The chemical problem at this site on the phosphocarrier protein FPr from Planctomycetaceae is how to cover exposed, greasy helical side chains while accommodating the polar and charged groups around them. The binder is a 126-residue nanobody, numbered sequentially along its chain rather than by an antibody scheme. All structures and outcomes here are computational estimates, and none has been measured.

Target sequence: MSPIAHMSGTALISRPVKLNLAQGLHIRACSRVVALVGGFDGQMRIRYGNRSADASSMFDLMQLAALPGADLVLEGQGDGAEAVLDALERFFSQTSESAE

Starting nanobody: QVQLVESGGGPVEAGGSLRLSCAASGRTSSIGIMAWFRQAPGKEREFLSVLKLSTGRTSIADSVKGRFTMSRDPAKITVYLQMNGLKPEDTAVYYCAAFRDVGGGGGRPRIDDIDWGQGTQVTVSS

This is the structural model for those sequences.
Amino acid sequence: MSPIAHMSGTALISRPVKLNLAQGLHIRACSRVVALVGGFDGQMRIRYGNRSADASSMFDLMQLAALPGADLVLEGQGDGAEAVLDALERFFSQTSESAE
Amino acid sequence: QVQLVESGGGPVEAGGSLRLSCAASGRTSSIGIMAWFRQAPGKEREFLSVLKLSTGRTSIADSVKGRFTMSRDPAKITVYLQMNGLKPEDTAVYYCAAFRDVGGGGGRPRIDDIDWGQGTQVTVSS
Repeated sequence: MSPIAHMSGTALISRPVKLNLAQGLHIRACSRVVALVGGFDGQMRIRYGNRSADASSMFDLMQLAALPGADLVLEGQGDGAEAVLDALERFFSQTSESAE
Repeated sequence: QVQLVESGGGPVEAGGSLRLSCAASGRTSSIGIMAWFRQAPGKEREFLSVLKLSTGRTSIADSVKGRFTMSRDPAKITVYLQMNGLKPEDTAVYYCAAFRDVGGGGGRPRIDDIDWGQGTQVTVSS
């Protein structure tokens, strides 16, 4: 019998979040997401409906085109994933970002 | 620093086509992503398309999918936006942007390293 694979850092953690940023997931918000996941060695993804993005990729994040109020699902895997998920959840709960 | 020069804009009649170019010069070695945006008077800057230089993969915003296509010159750091079936609603200043790629380099995120061109005007008459 194989051991049950629920070891710390190998489980996929899913968190539903609402995108409260007033301008949605536009270019500055995408840059902030990449910064928040910087240095994390695991996998971090953001799902918006049928679209999915690697949270470390500006290309992937920009193509999500998520609008204010979007229902997103954060998916993290690896050691330290909970701390990164907490940071992202906190960021998306804010209503303000820098304007141009 | 990277300098971006857009060209190819101008007046065009509805239904017409234009091809925009954006040439990058200067410290181009770490550019990983190039993108097109537009801004109509009184509106926010709108994402149109993005290209990952390492793979050539592109993504096009739904609002222009099927009409606009992004591509690159494989010999140099130049990207294009082919715009077909133009409508008066496409009237805007079109901007090129370049994002540095820090993957595998120093470990410091480069979130503030977005270089913008000065823009090229596209005016679509009905």

The starting design, which is the initial lead, covers the target's helical Ile27, Met58, Phe59 and Met62 with framework residues and all three CDR loops. Each candidate makes its changes to the current lead and is compared with it.

Candidate 1 makes R108K and R110L in CDR3, where neither arginine has a steady target contact. Is the pair favourable or unfavourable for binding?

Result: Predicted favourable, and both changes are kept. The pose shifts. Leu110 lies against target Val34 and Met58, its backbone hydrogen-bonding to Ser31, while Lys108 only grazes Ala35. Binder Asp101 gains hydrogen bonds to the target backbone at Met58 and Phe59, and binder Ile111 trades Ala35 for Arg28. Leucine plausibly suits this nonpolar patch better than arginine, though neither change is tested alone.

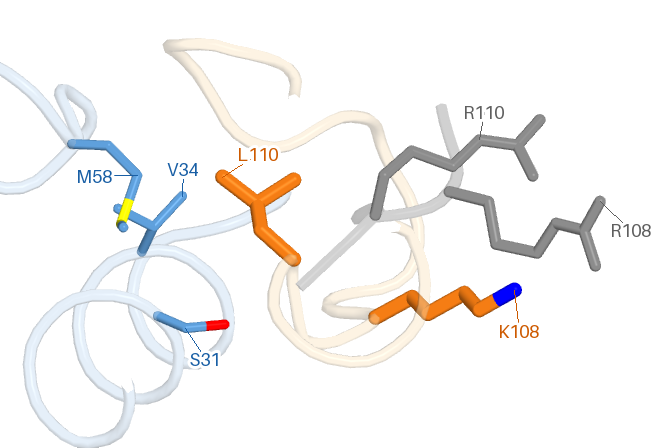
R110L and R108K near Ser31, Val34 and Met58, with old side chains gray, new ones orange and target residues blue. Dashes in these pictures mark polar contacts in a single prediction; the discussion ignores those that don't recur across predictions.

Say we engineer R57E into CDR2, where Arg57 rests on target Phe59. Gain, loss, or no real change in binding?

Result: No real change is predicted, so the lead stands. Glu57 also rests on Phe59, and binder Asp62 forms a salt bridge with target Arg51. The contact probably uses the side chain's carbon stem, which either charge can supply.

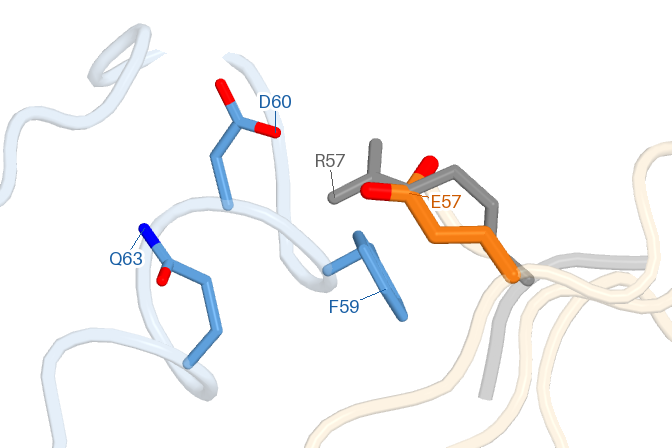
R57E with target Phe59, Asp60 and Gln63.

Val50 in CDR2 sits against target Phe59 and Met62. How should V50K rank against the current lead?

Result: Far below it in the prediction, with no reliable binding pose. Lysine likely buries a charge among hydrophobic groups that cannot compensate for its lost water.

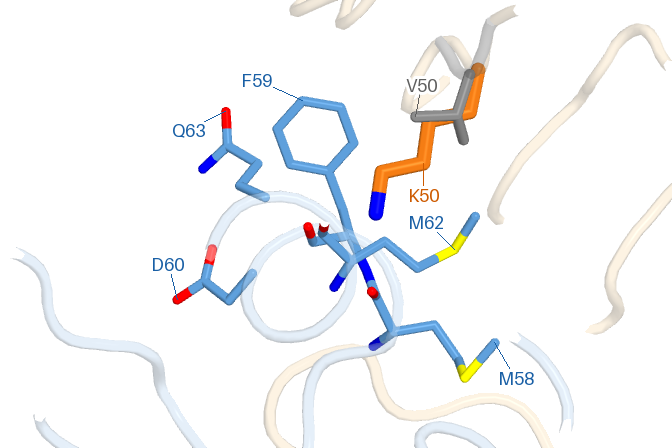
Overlay of V50K with target Met58, Phe59 and Met62.

K52L and T58F alter CDR2, where Lys52 leans on target Phe59 and Thr58 only brushes it. Is their effect on affinity enhancing, neutral, or detrimental?

Result: Strongly detrimental, as modelled, leaving no trustworthy pose. Leucine may lack lysine's reach, or the added ring may crowd the loop; the pair cannot separate these possibilities.

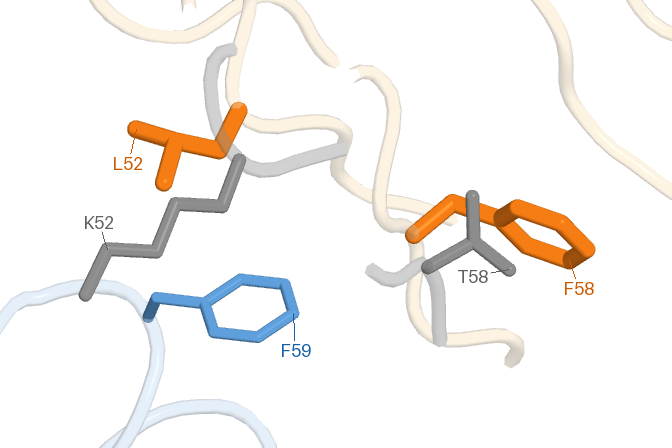
K52L and T58F beside target Phe59.

Next come I33L in CDR1 and G103D in CDR3. Ile33 contacts target Met58 and Phe59, while Gly103 skims Val34 and Ser56. Tighter, looser, or the same binding?

Result: Much looser is the prediction, and the binder finds no dependable placement. Leucine's different branching could spoil the fit, or aspartate could restrict a flexible loop while adding charge near Val34.

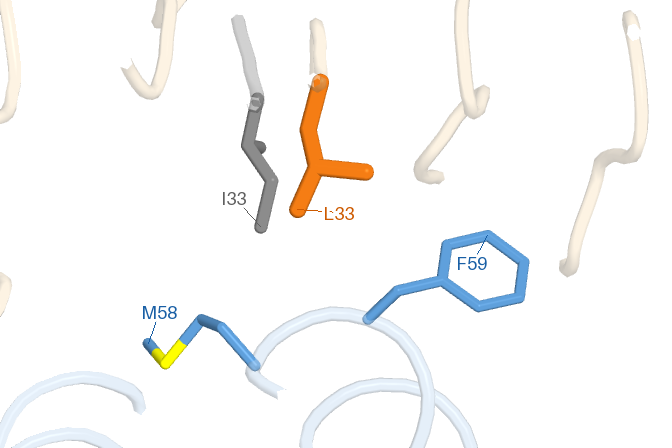
I33L beside target Met58 and Phe59.

D101I and I111L both fall in CDR3. Asp101 hydrogen-bonds to target Ser57 and the backbone of Met58 and Phe59; Ile111 touches Arg28 and makes a backbone hydrogen bond to Ser31. Favourable or unfavourable?

Result: Predicted to be very unfavourable, with no convincing pose. Isoleucine's side chain cannot accept hydrogen bonds, a likely cost, although I111L may contribute.

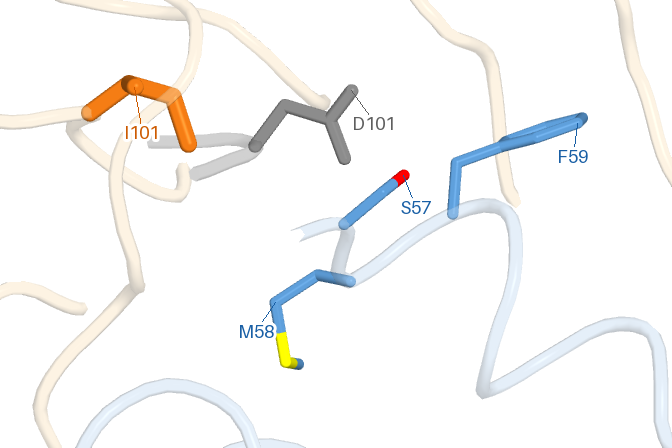
Overlay of D101I with target Ser57, Met58 and Phe59.

Suppose we combine S59G in CDR2 with D101Q. Binder Ser59 contacts target Gln63, and Asp101 bonds to the target's Ser57 to Phe59 stretch. Gain, loss, or no real change?

Result: A predicted loss. Gln101 has no steady contact, Gly59 scarcely reaches target Phe59 and Gln63, and binder Ile111 loses its bond to Ser31. Binder Phe37, Glu44 and Asp62 gain contacts with target Met62, Gln23 and Arg51 respectively, apparently too little to offset the missing hydrogen bonds.

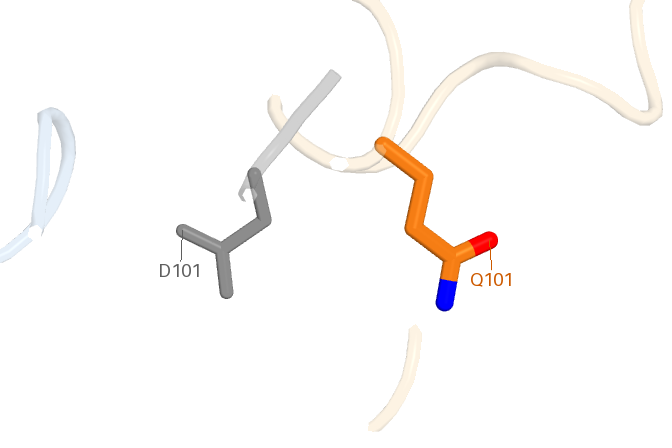
Overlay of D101Q, with no target residue close enough to be drawn.

I33F replaces the isoleucine against target Met58 and Phe59, and G104D replaces a CDR3 glycine with no steady contact. Where should this candidate rank?

Result: Far below the current lead, by prediction, and without a credible pose. The ring may be too bulky for position 33, but aspartate could also disturb the glycine-rich loop.

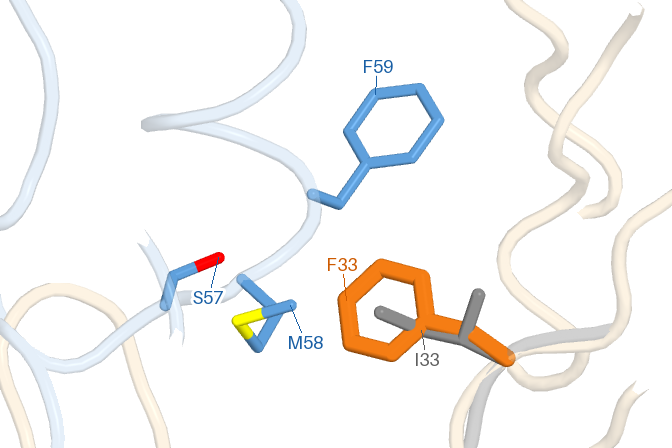
Overlay of I33F with target Ser57, Met58 and Phe59.

D101N, made alone, puts an amide in place of the carboxylate beside target Ser57, Met58 and Phe59. Enhancing, neutral, or detrimental?

Result: Strongly detrimental in the model, which yields no reliable pose. Asparagine is nearly the same size, so charge and hydrogen bonding probably matter. Aspartate offers two acceptor oxygens, well suited to backbone NH groups at the start of a helix.

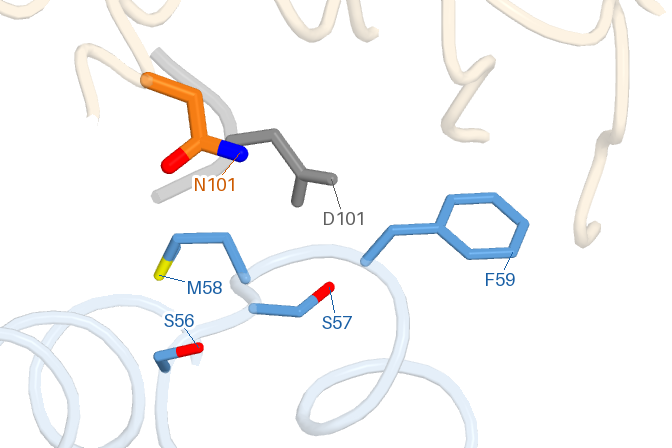
Overlay of D101N with target Ser56, Ser57, Met58 and Phe59.

D101M again replaces that hydrogen-bonding aspartate, now with V102Q, whose valine lightly touches target Val34, Ser56 and Ser57. Tighter, looser, or the same?

Result: Binding is expected to be much looser, and no pose is convincing. Losing the carboxylate could be explanation enough, so little can be said about Gln102.

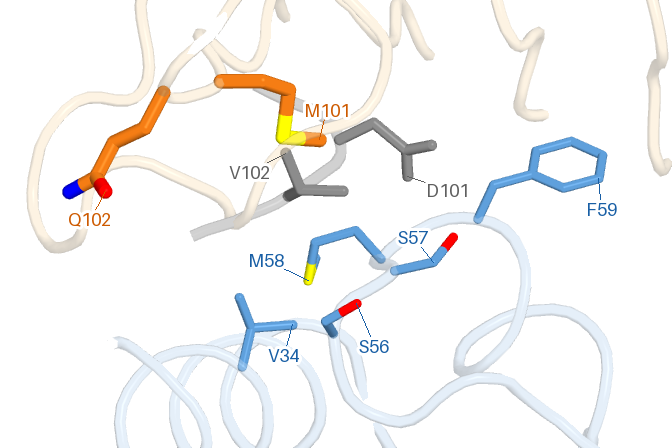
Overlay of D101M and V102Q with target Val34, Ser56, Ser57 and Met58.

P109Q and L110R change CDR3 where Pro109 meets target Ala35, and Leu110 covers Val34 and Met58 and bonds to Ser31 through its backbone. Favourable or unfavourable?

Result: Heavily unfavourable, as computed, with no settled pose. Polar side chains replace nonpolar packing, and the loop loses proline's rigidity. The starting design docks with Arg110, so that residue alone may not explain the result.

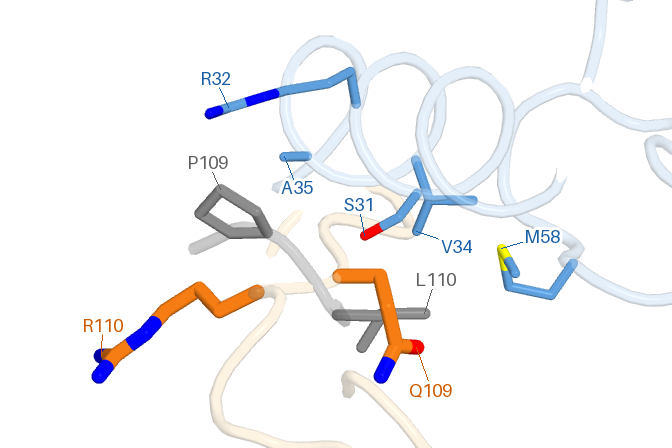
Overlay of P109Q and L110R with target Ser31, Val34, Ala35 and Met58.

Say D101Y puts an aromatic ring where aspartate bonds to target Ser57, Met58 and Phe59. Gain, loss, or no real change?

Result: A large predicted loss, with no dependable pose. Tyrosine's hydroxyl probably sits too far out to substitute. Every replacement tried here removes the short, charged acceptor, and every such candidate ranks lower.

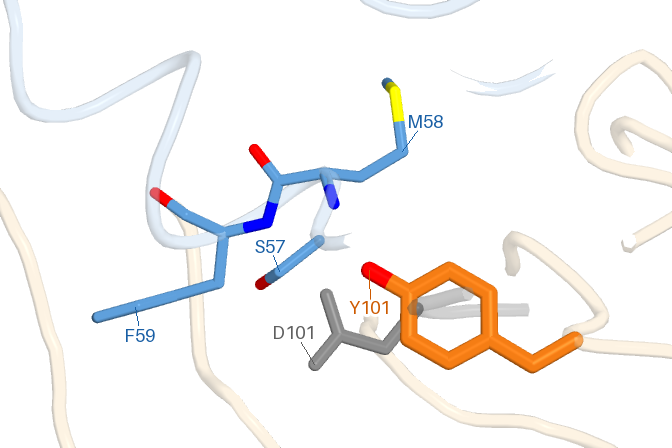
Overlay of D101Y with target Ser57, Met58 and Phe59.

Phe99 in CDR3 contacts target Ile27, Met58 and Met62. How should F99R rank against the current lead?

Result: Far below it; the prediction gives no trustworthy pose. Arginine likely places a charge in the hydrophobic centre of the interface without an acidic partner.

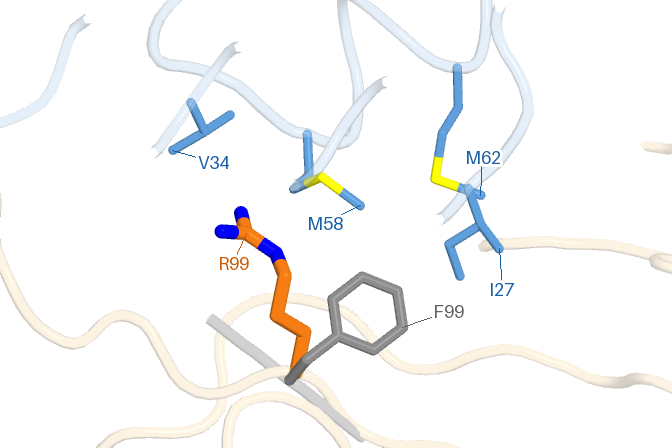
Overlay of F99R with target Ile27, Val34, Met58 and Met62.

G103S and P109Y replace the glycine skimming target Val34 and Ser56 and the proline against Ala35. Enhancing, neutral, or detrimental?

Result: Predicted detrimental. The pose moves, bringing Tyr109 onto target Met58, while Ser103 makes no steady contact. Binder Phe37, Glu44 and Trp116 gain contacts with target Met62, Gln23 and Ile27 respectively, but Asp101 loses its hydrogen bonds to Ser57 and Met58. The new packing apparently does not repay the rearrangement.

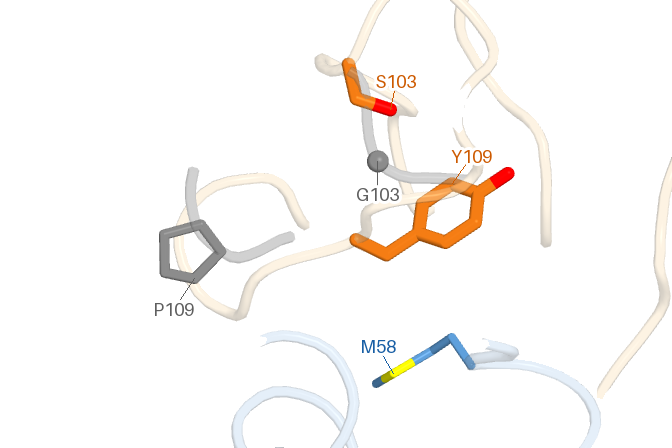
Overlay of P109Y and G103S with target Met58.

G106N and D112I change CDR3 residues that have no steady target contact. Tighter, looser, or the same?

Result: Predicted tighter, and both changes join the lead. In a shifted pose, Ile112 covers target Val34 and Met58. Asn106 touches Gly39 and hydrogen-bonds to Asp41 and the backbone of Phe40, which binder Lys108 now also reaches. Binder Phe37 gains target Met62, and binder Asp62 pairs with Arg51. Against this, Phe99 loses Ile27, and Asp101 loses its bond to Ser57 and its backbone bond to Met58. Each new side chain seems matched to its surroundings, polar at the loop and greasy at the helices, but the credit cannot be divided.

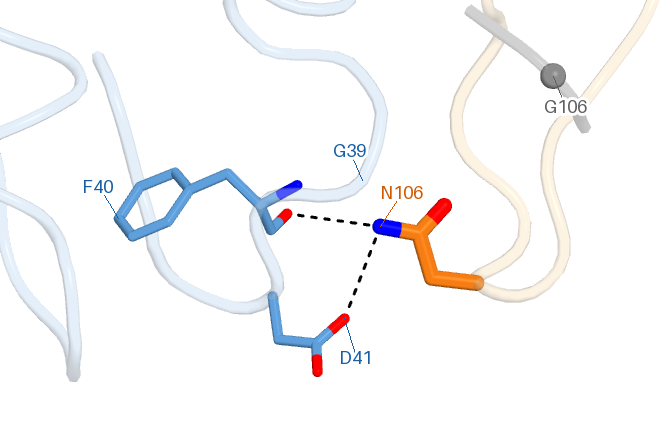
Overlay of G106N with target Gly39, Phe40 and Asp41.

V50Y and S59R enlarge CDR2 residues. Val50 sits against target Phe59 and Met62, while binder Ser59 now only grazes target Phe59 and Gln63. Favourable or unfavourable?

Result: Very unfavourable by prediction, with no credible pose. Tyrosine, like lysine, may overfill valine's space, though Arg59 could also be responsible.

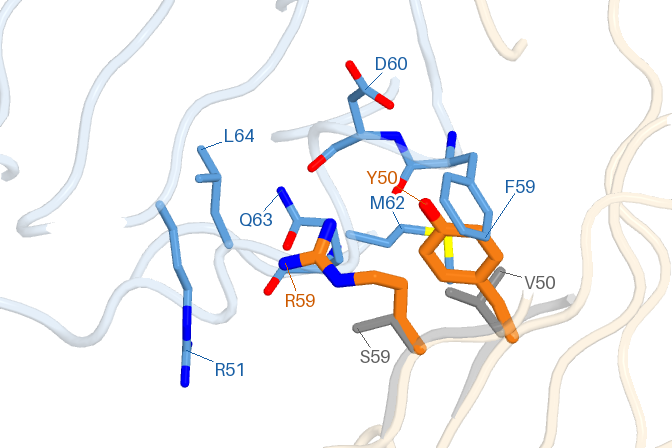
Overlay of V50Y and S59R with target Arg51, Phe59, Met62 and Gln63.

Suppose I33P alone replaces the CDR1 isoleucine on target Met58 and Phe59. Gain, loss, or no real change?

Result: A large loss is computed, and no reliable pose emerges. Proline shortens the side chain and constrains the backbone. Together with the paired leucine and phenylalanine changes, this suggests that isoleucine's particular shape matters.

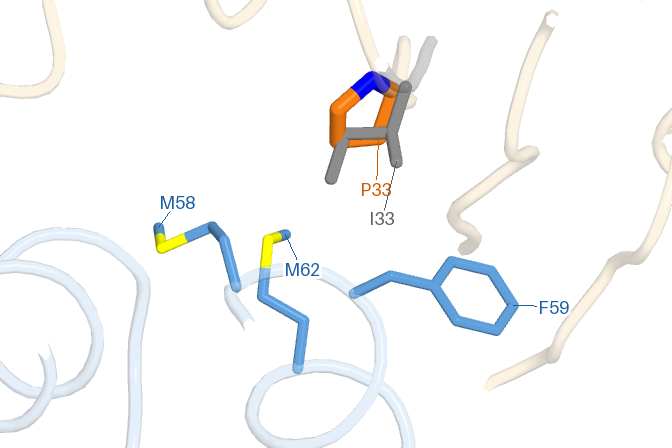
I33P with target Met58, Phe59 and Met62.

R57Q and K108Y remove positive charges. Binder Arg57 rests on target Phe59; Lys108 touches Ser56 and hydrogen-bonds to the backbone of Phe40 and Gly42. Where should this candidate rank?

Result: Far below the current lead, as modelled, with no convincing pose. Since position 57 tolerates glutamate in an earlier lead, suspicion falls on K108Y: tyrosine cannot mimic an ammonium group donating to several carbonyls. That remains an inference.

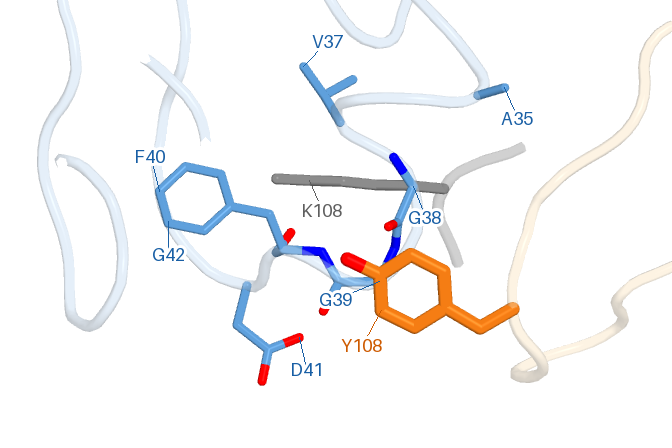
Overlay of K108Y with the target segment from Val37 to Gly42.

Phe99 now contacts target Met58 and Met62. Is F99I enhancing, neutral, or detrimental?

Result: Predicted enhancing, and the change is kept. Ile99 holds both methionines and reaches target Ile27, while binder Ile112 gains Ser31 and Ile114 gains Ile27. A smaller, branched hydrophobe probably lets the surfaces settle together. Given the arginine result, the position seems to need nonpolar character but no ring.

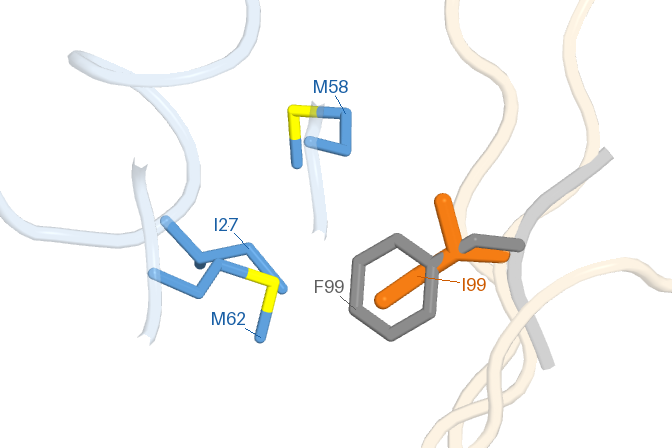
F99I with target Ile27, Met58 and Met62.

This candidate is the best overall, carrying F99I, G106N, R108K, R110L and D112I. It is predicted to bind far better than the starting design, with a confidently modelled interface.

Final nanobody: QVQLVESGGGPVEAGGSLRLSCAASGRTSSIGIMAWFRQAPGKEREFLSVLKLSTGRTSIADSVKGRFTMSRDPAKITVYLQMNGLKPEDTAVYYCAAIRDVGGGNGKPLIIDIDWGQGTQVTVSS

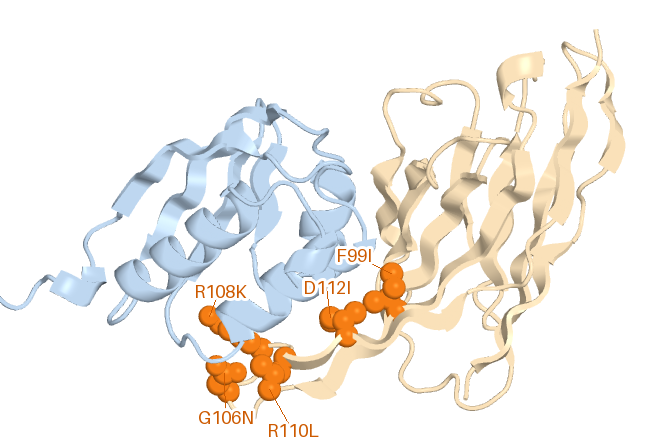
The final complex, with the target pale blue, the binder pale orange and the side chains that differ from the start as orange spheres.

The predictions favour a close-fitting, nonpolar cover for target Ile27, Val34, Met58, Phe59 and Met62. Branched aliphatic side chains at binder positions 33, 50, 99, 112 and 114 provide it, supported by Pro109, framework Phe37, Phe47 and Trp116, and Lys52 against Phe59. Binder Leu110 ends up beside target Gly38.

Around that core, they favour polar partners: binder Asn106 and Lys108 for the target's Gly38 to Gly42 loop, Glu44 for Gln23, and Asp62 for Arg51. Binder position 57 tolerates either charge in an earlier lead, although its arginine finishes paired with target Asp60. Aspartate is the safest choice at 101, with the caveat that its replacements all precede a pose shift and it is not among the final design's main contacts.

The predictions argue against charge at binder positions 50 and 99 and proline at 33. Less certainly, because these changes come in pairs, they also disfavour bulky rings at 33, 50, 108 and 109 and aspartate in the glycine run of CDR3.